The surface covered by the binder was a patch of strands and adjoining loops on a cupin domain-containing protein from Bacteroidales, where aromatic rings lay among polar and charged side chains. The binder was a three-helix miniprotein of 67 residues. Nothing here was measured: every structure and every outcome was a prediction.

Target sequence: MLSRLFVLNVANLCSCPFNENILKTNNEKAINLKSRKMTKIKIVVHKKDALKKVFKGVSLDSLAIGEKSMVAKMNYVKGNFATTHQHPHEQCGYVISGEYRLKVEIPEENIDILLHAGDSYAIPGNTPHSFEVIEGGEVVDVFTPQREDYL

Starting binder: MSEVAKRAVEIYENFMDLYDNPGPEVDREALRLHRVYFELKEAGGEENDAIAQQILEALREYQGEAP

Predicted structure:
């Protein structure tokens, strides 16, 4: 028992990319935030001009970016997921297509629900949640305030 | 060790063997790890929760960013 847990712990502690990624991400956020505050807000973002970001099984289009919120379109592929995590941004989503399993940890209960086209959700800031792609599709997420790590 | 814990450790060891090899194989093991994490949390208990926490930390490092 203990030796297996020690093996897991040692493997995690030996991960060099873990520490470098944390430091790099914090520095990039600070720089991006400063640059964004110096730039005028675009009233309209046509789909061809959306900023694209790709990470582990998600293709994200940053659409309209306002002073207080932003709109992102997630392009999901079956079998992908977002592990349990949280962020200070409130996240309001709308399912365009696909099928997803959303889990949200709120003080009253743990939510575990399947979502389909037309369904929506509002995940309060700093609330642990996870998201699994059962069938691929598109989801629009609105973050308040803007996700500086997506800019 | 419980049966879910045994399976979780096996999946974790397979994932760690694939960790430095990006591709569909490590991605499939990551999904299995994501699912077994919730099985561990449902079963509960100190051992299962400790394994689940290590799995969660590994998945966060693997994924980096998440919506």
């Amino acid at each position: 028992m203990l030796s297996r847990l020690f093996v897991l712990n040692v493997a995690n502690l030996c991960s060099c990319p873990f520490n470098e990624n944390i430091l790099k991400t914090n520095n990039e956020k600070a720089i991006n935030l400063k640059s964004r505050k110096m730039t005028k807000i675009k009233i309209v973002v046509h789909k061809k001009d959306a900023l694209k970001k790709v990470f582990k099984g998600v293709s994200l289009d940053s659409l309209a970016i306002g002073e207080k919120s932003m709109v992102a379109k997630m392009n999901y592929v079956k079998g992908n997921f977002a592990t349990t995590h949280q962020h200070p941004h409130e996240q309001c989503g709308y399912v365009i297509s696909g099928e997803y399993r959303l889990k949200v940890e709120i003080p009253e209960e743990n939510i575990d629900i399947l979502l389909h086209a037309g369904d929506s959700y509002a995940i309060p800031g700093n609330t642990p949640h996870s998201f699994e792609v059962i069938e691929g599709g598109e989801v629009v997420d609105v973050f308040t305030p803007q996700r500086e790590d997506y800019l | 060790m419980s049966e879910v814990a045994k399976r979780a450790v096996e999946i974790y060891e397979n994932f760690m063997d694939l960790y430095d090899n990006p591709g569909p194989e490590v991605d499939r093991e990551a999904l299995r790890l994501h699912r077994v994490y919730f099985e561990l949390k449902e079963a509960g208990g100190e051992e299962n929760d400790a394994i689940a926490q290590q799995i969660l930390e590994a998945l966060r490092e693997y994924q980096g960013e998440a919506p």

On the binder's helix 2, A30, L31 and H34 gathered around target F81, H34 and R35 engaged target E132, and F38 leaned on target K103. Helix 3 followed the target's F81 to T84 stretch, and the binder's last residues reached target F55, H85 and R147. Each mutant was built on the baseline, the best design up to that point.

The first mutant changed Y to N at position 12, and as I read the prediction, it was a non-event for binding. On helix 1, the tyrosine had rested against target L8, whereas the asparagine found no lasting partner. That contact appeared dispensable, and the starting design remained the baseline.

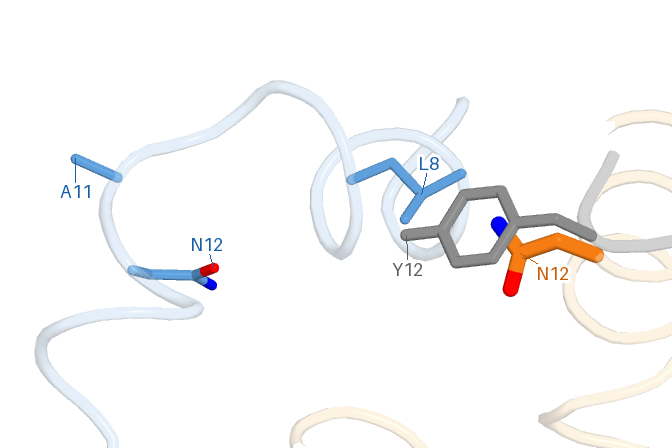
Y to N at position 12, with the old side chain gray, the new one orange, and target L8, A11 and N12 blue. Dashes in these pictures mark polar contacts in a single prediction; the text counts only contacts that most of the models share.

With V to A at position 9, Y to F at position 37 and P to L at position 67, the binder was predicted to bind more readily. Position 9 stayed off the interface, and position 37 only grazed target T84 with either ring. The terminal proline had lain against target F55 and M74; in a shifted pose, the leucine lay against target A82 and H85, keeping the backbone hydrogen bond to R147 but losing those to H85 and H87. Binder A66 now met target F55. I suspected the reseated tail, though no edit was tested alone. All three were carried forward.

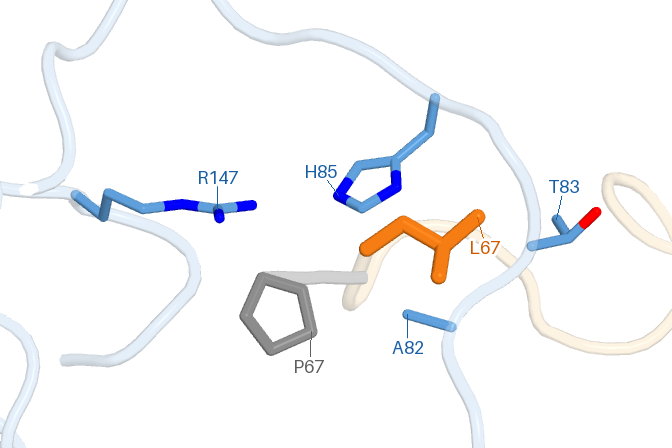
P to L at position 67, with target A82, T83, H85 and R147.

Relative to this baseline, R to E at position 60, E to G at position 65 and A to G at position 66 made a far poorer binder in the model. R60 had donated a hydrogen bond to the backbone of target T84, which glutamate could not do, and G66 gave up the contact with target F55. The pose moved, and the glycines may also have frayed the end of helix 3.

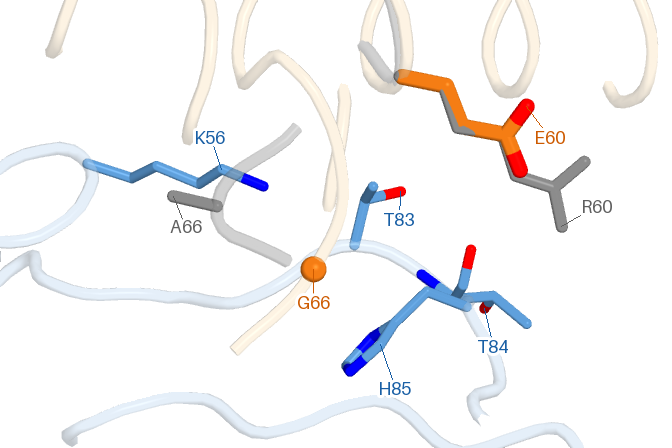
A to G at position 66 and R to E at position 60, with target K56, T83, T84 and H85.

In the mutant with H to Q at position 34, L to F at position 56 and A to N at position 66, predicted binding was far weaker than in the baseline. The original residues had touched target F81 and E132, T84, and F55, respectively. The mutant could not be placed reliably, so I could not say which edit mattered.

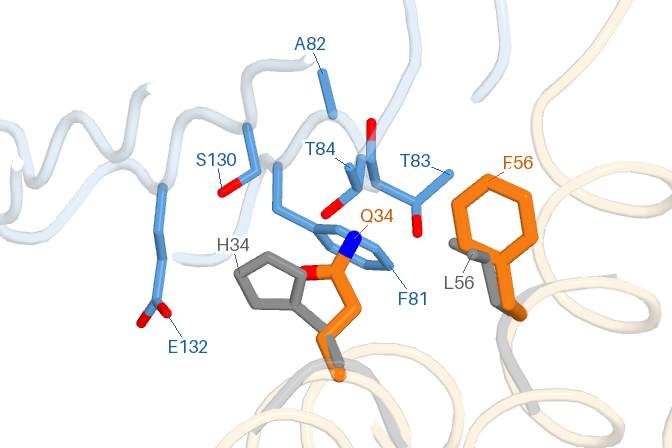
H to Q at position 34 and L to F at position 56, overlaid on the baseline pose near target F81, T84 and E132.

Against the baseline, the combination of F to L at position 38, R to Y at position 60 and E to I at position 65 was computed to bind far worse. L38 still reached target K103, and Y60 kept the bond to target T84 while adding contact with T83 and H85. But the pose shifted, binder H34 traded its hydrogen bond to target E132 for one to T83, and binder A66 left target F55. The added packing apparently did not compensate.

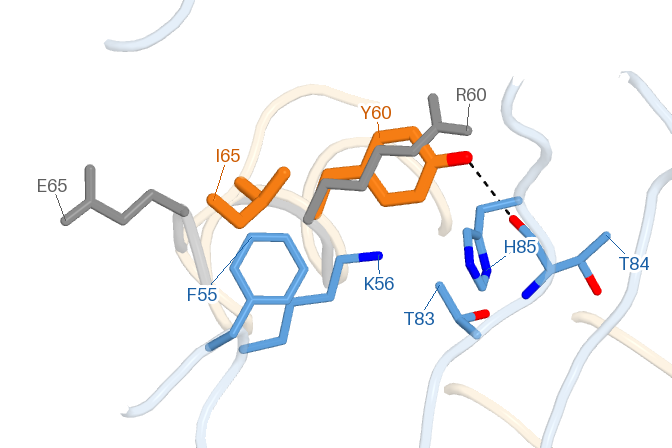
R to Y at position 60 and E to I at position 65, with target F55, K56, T83, T84 and H85.

F to Q at position 38, on its own, was to my eye a large predicted loss for binding. Glutamine still lay against target K103, yet the binder moved and its H34 again swung from target E132 to T83. A phenyl ring offers a broad nonpolar face to a lysine's hydrocarbon stem, and I inferred that this helped seat helix 2.

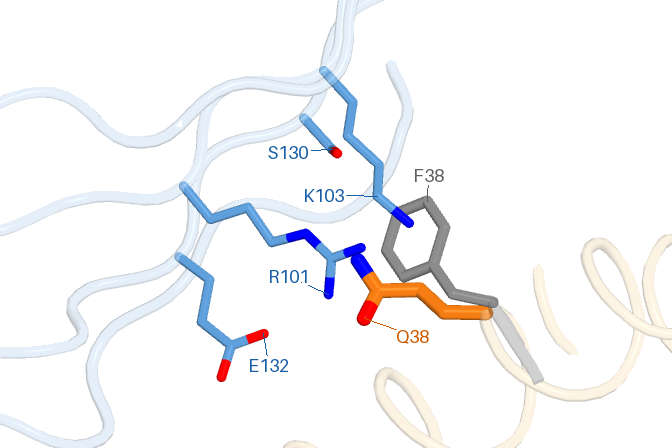
F to Q at position 38, with target R101, K103, S130 and E132.

Given F to H at position 38, the binder was expected to bind much less readily. Histidine kept the contact with target K103 and even added a hydrogen bond to target S130, so the contacts did not explain the drop. Taken with leucine and glutamine, it suggested that this position needed a side chain both aromatic and nonpolar.

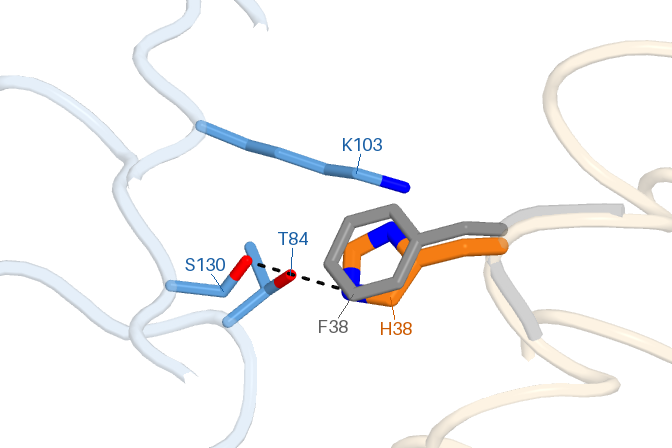
F to H at position 38, with target T84, K103 and S130.

Compared with the baseline, F to I at position 37 gave a much poorer predicted binder. The ring had merely brushed target T84, yet without it no dependable binding mode emerged. Perhaps it supported the binder's own fold, or the beta-branched isoleucine sat badly in helix 2.

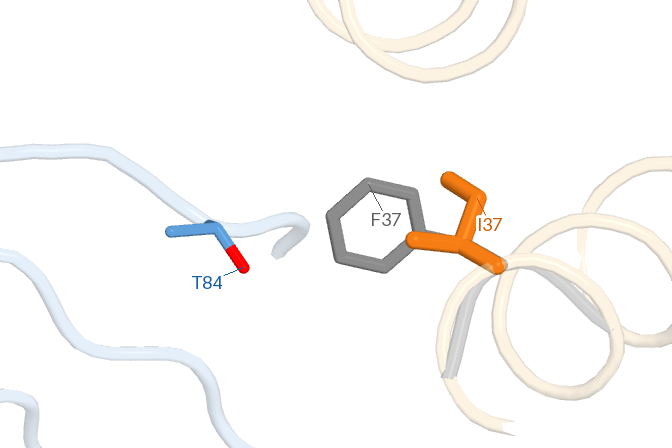
F to I at position 37, overlaid on the baseline pose beside target T84.

In the mutant with R to L at position 35, the modelled association was far weaker than the baseline's. Arginine had formed a salt bridge from helix 2 to target E132, and with leucine the binder's placement became uncertain. Since this edit stood alone, it argued that the charge pair mattered.

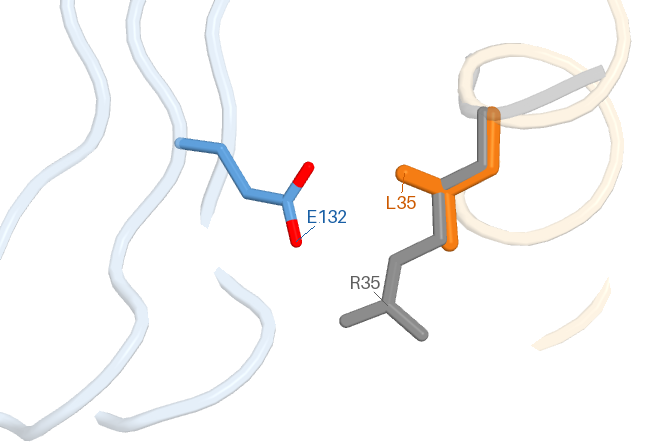
R to L at position 35, overlaid on the baseline pose beside target E132.

Versus the baseline, a mutant with H to K at position 34, L to I at position 59 and Q to F at position 63 was predicted to bind far worse. All three original residues had touched target F81, and Q63 had hydrogen-bonded to the backbone of target F81 and T83. A phenyl ring cannot make such bonds, but with no trustworthy pose that remained just one possible cause.

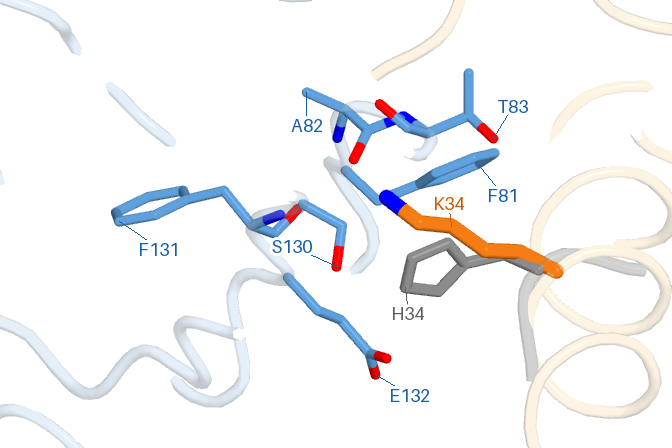
H to K at position 34, overlaid on the baseline pose near target F81, T83 and E132.

I read A to L at position 66 as a predicted gain for binding. Alanine, at the end of helix 3, had touched target F55 and made a backbone hydrogen bond to target Y150. Leucine kept both and reached target V58 too, while a shift in pose brought binder E65 against target F55. The larger side chain probably covered this hydrophobic patch more fully. This mutant became the baseline.

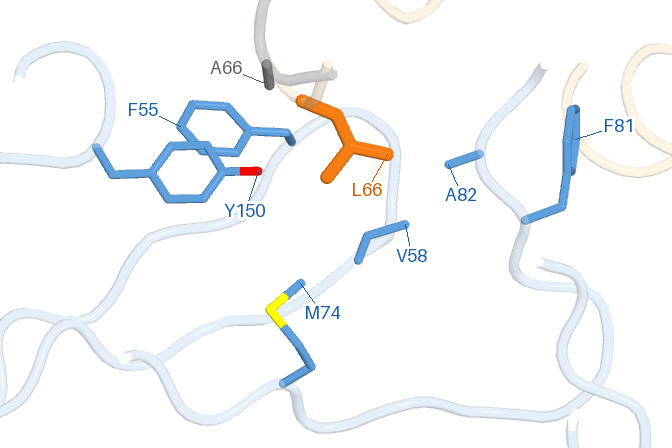
A to L at position 66, with target F55, V58, M74 and Y150.

Carrying L to Y at position 67, the binder bound much less readily in the model. The baseline's terminal leucine had nestled against target A82, T83 and H85, with its backbone bonded to target R147. Of these, tyrosine kept only H85, and binder E65 came off target F55. The long, rigid ring seemed a poor fit for that niche.

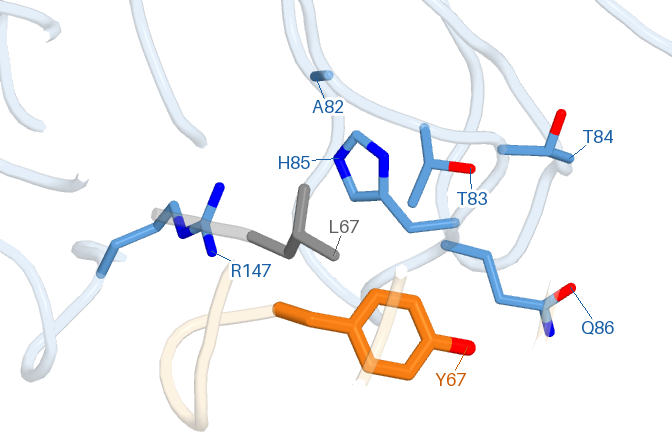
L to Y at position 67, with target A82, T83, H85 and R147.

Relative to the baseline, H to G at position 34, R to Y at position 35 and E to M at position 61 made a far poorer binder by prediction. E61 had no regular partner on the target, but the other edits removed the hydrogen bond and salt bridge to target E132. That was my likeliest explanation, although no clear pose was available to check it.

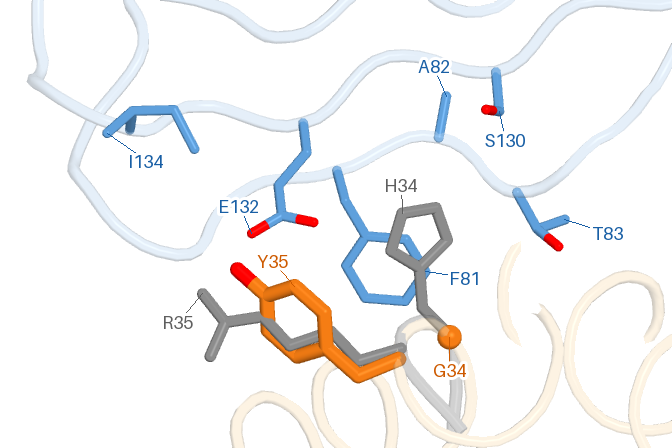
H to G at position 34 and R to Y at position 35, overlaid on the baseline pose near target F81, E132 and I134.

With A to G at position 30, F to L at position 38 and Q to K at position 63, the computed hold on the target was far weaker than the baseline's. The edits took away a methyl group on target F81, the ring on target K103 and the amide bonded to the target backbone. Any could have contributed, and the complex was too uncertain to interpret.

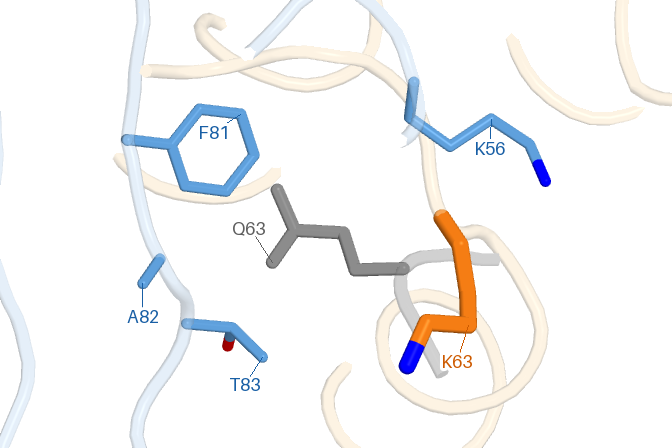
Q to K at position 63, overlaid on the baseline pose near target K56, F81, A82 and T83.

Set against the baseline, H to M at position 34, R to E at position 35 and L to I at position 59 gave far worse predicted binding. No convincing arrangement emerged. In the old pose, E35 would have faced target E132, plausibly turning attraction into repulsion, and methionine could not have replaced the histidine's hydrogen bond.

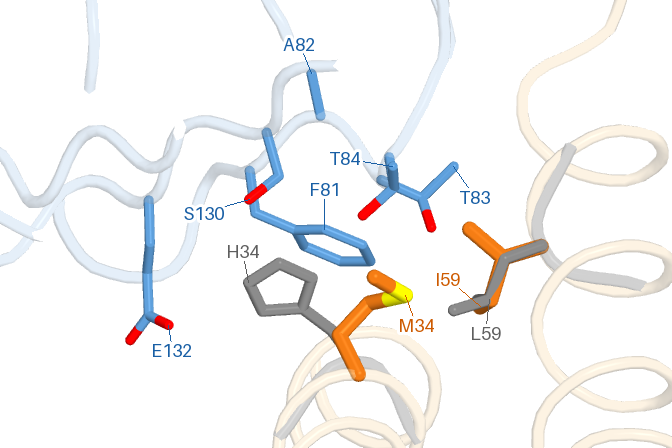
H to M at position 34 and L to I at position 59, overlaid on the baseline pose near target F81, T83 and E132.

Together, D to N at position 20, L to I at position 31 and H to R at position 34 were, as I saw it, a heavy predicted loss. D20 sat in a loop without steady target contact, while L31 had fitted against target G79, F81 and E132, next to binder H34. The mutant had no well-defined pose. Arginine could in principle pair with target E132, so I suspected that shape counted here as well as charge.

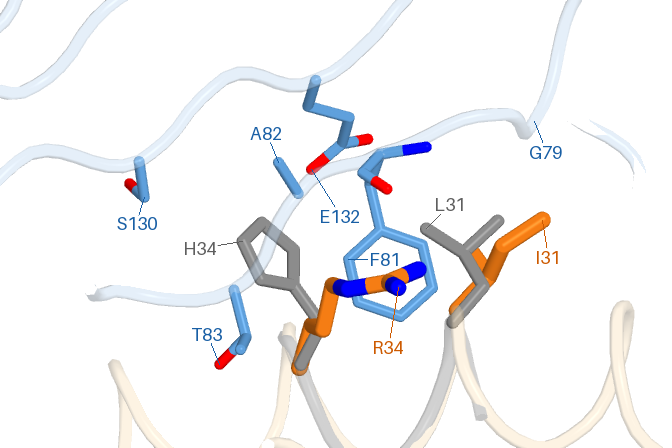
H to R at position 34 and L to I at position 31, overlaid on the baseline pose near target G79, F81 and E132.

After L to M at position 31, Q to Y at position 63 and L to V at position 67, the binder was expected to engage the target far less readily. These edits altered the packing around target F81, removed the backbone-binding amide and shortened the side chain by target H85. Without a credible pose, I could not separate their effects.

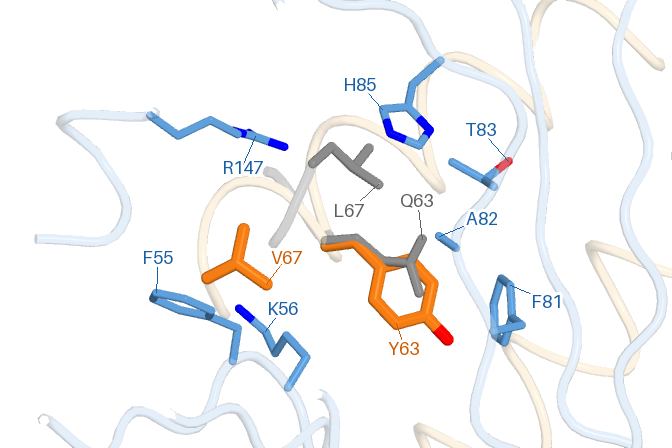
Q to Y at position 63 and L to V at position 67, overlaid on the baseline pose near target F81, T83, H85 and R147.

Beside the baseline, D to T at position 20, L to G at position 59 and Q to L at position 63 made a much poorer modelled binder. Its position on the target was unresolved. Glycine left no side chain to cover target F81 and T83, and leucine lacked glutamine's hydrogen-bonding groups, so helix 3 had probably lost much of its grip.

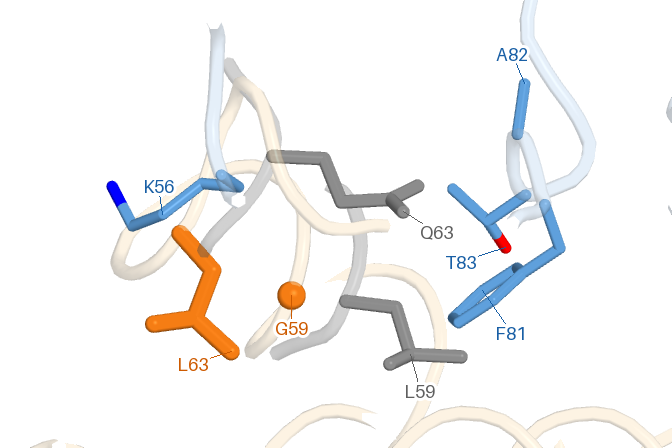
Q to L at position 63 and L to G at position 59, overlaid on the baseline pose near target K56, F81, A82 and T83.

The best design overall combined V to A at position 9, Y to F at position 37, A to L at position 66 and P to L at position 67. It was predicted to bind far better than the start, with a confidently modelled interface.

Final binder: MSEVAKRAAEIYENFMDLYDNPGPEVDREALRLHRVFFELKEAGGEENDAIAQQILEALREYQGELL

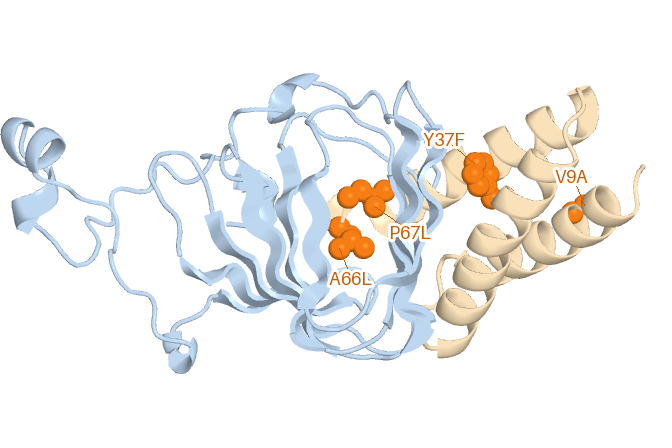
The final complex, with the target pale blue, the binder pale orange and the side chains that differ from the start as orange spheres.

On helix 2, the predictions favored keeping A30 and L31 against target F81, histidine at 34 and arginine at 35 for target E132, phenylalanine at 38 for target K103, and an aromatic ring at 37. On helix 3, they favored leucines at 56 and 59 along the target's F81 to T84 stretch, with R60 and Q63 bonding to its backbone. Of these positions, only 35, 37 and 38 were edited singly, so the case for the others was less direct. At the tail, they favored leucine at 66 for target F55 and V58, and leucine at 67 for target A82, T83 and H85. They disfavored losing the positive charge at 35, polar replacements at 38, isoleucine at 37, tyrosine at 67, and combinations that replaced H34 or Q63 or put glycine into the contact helices.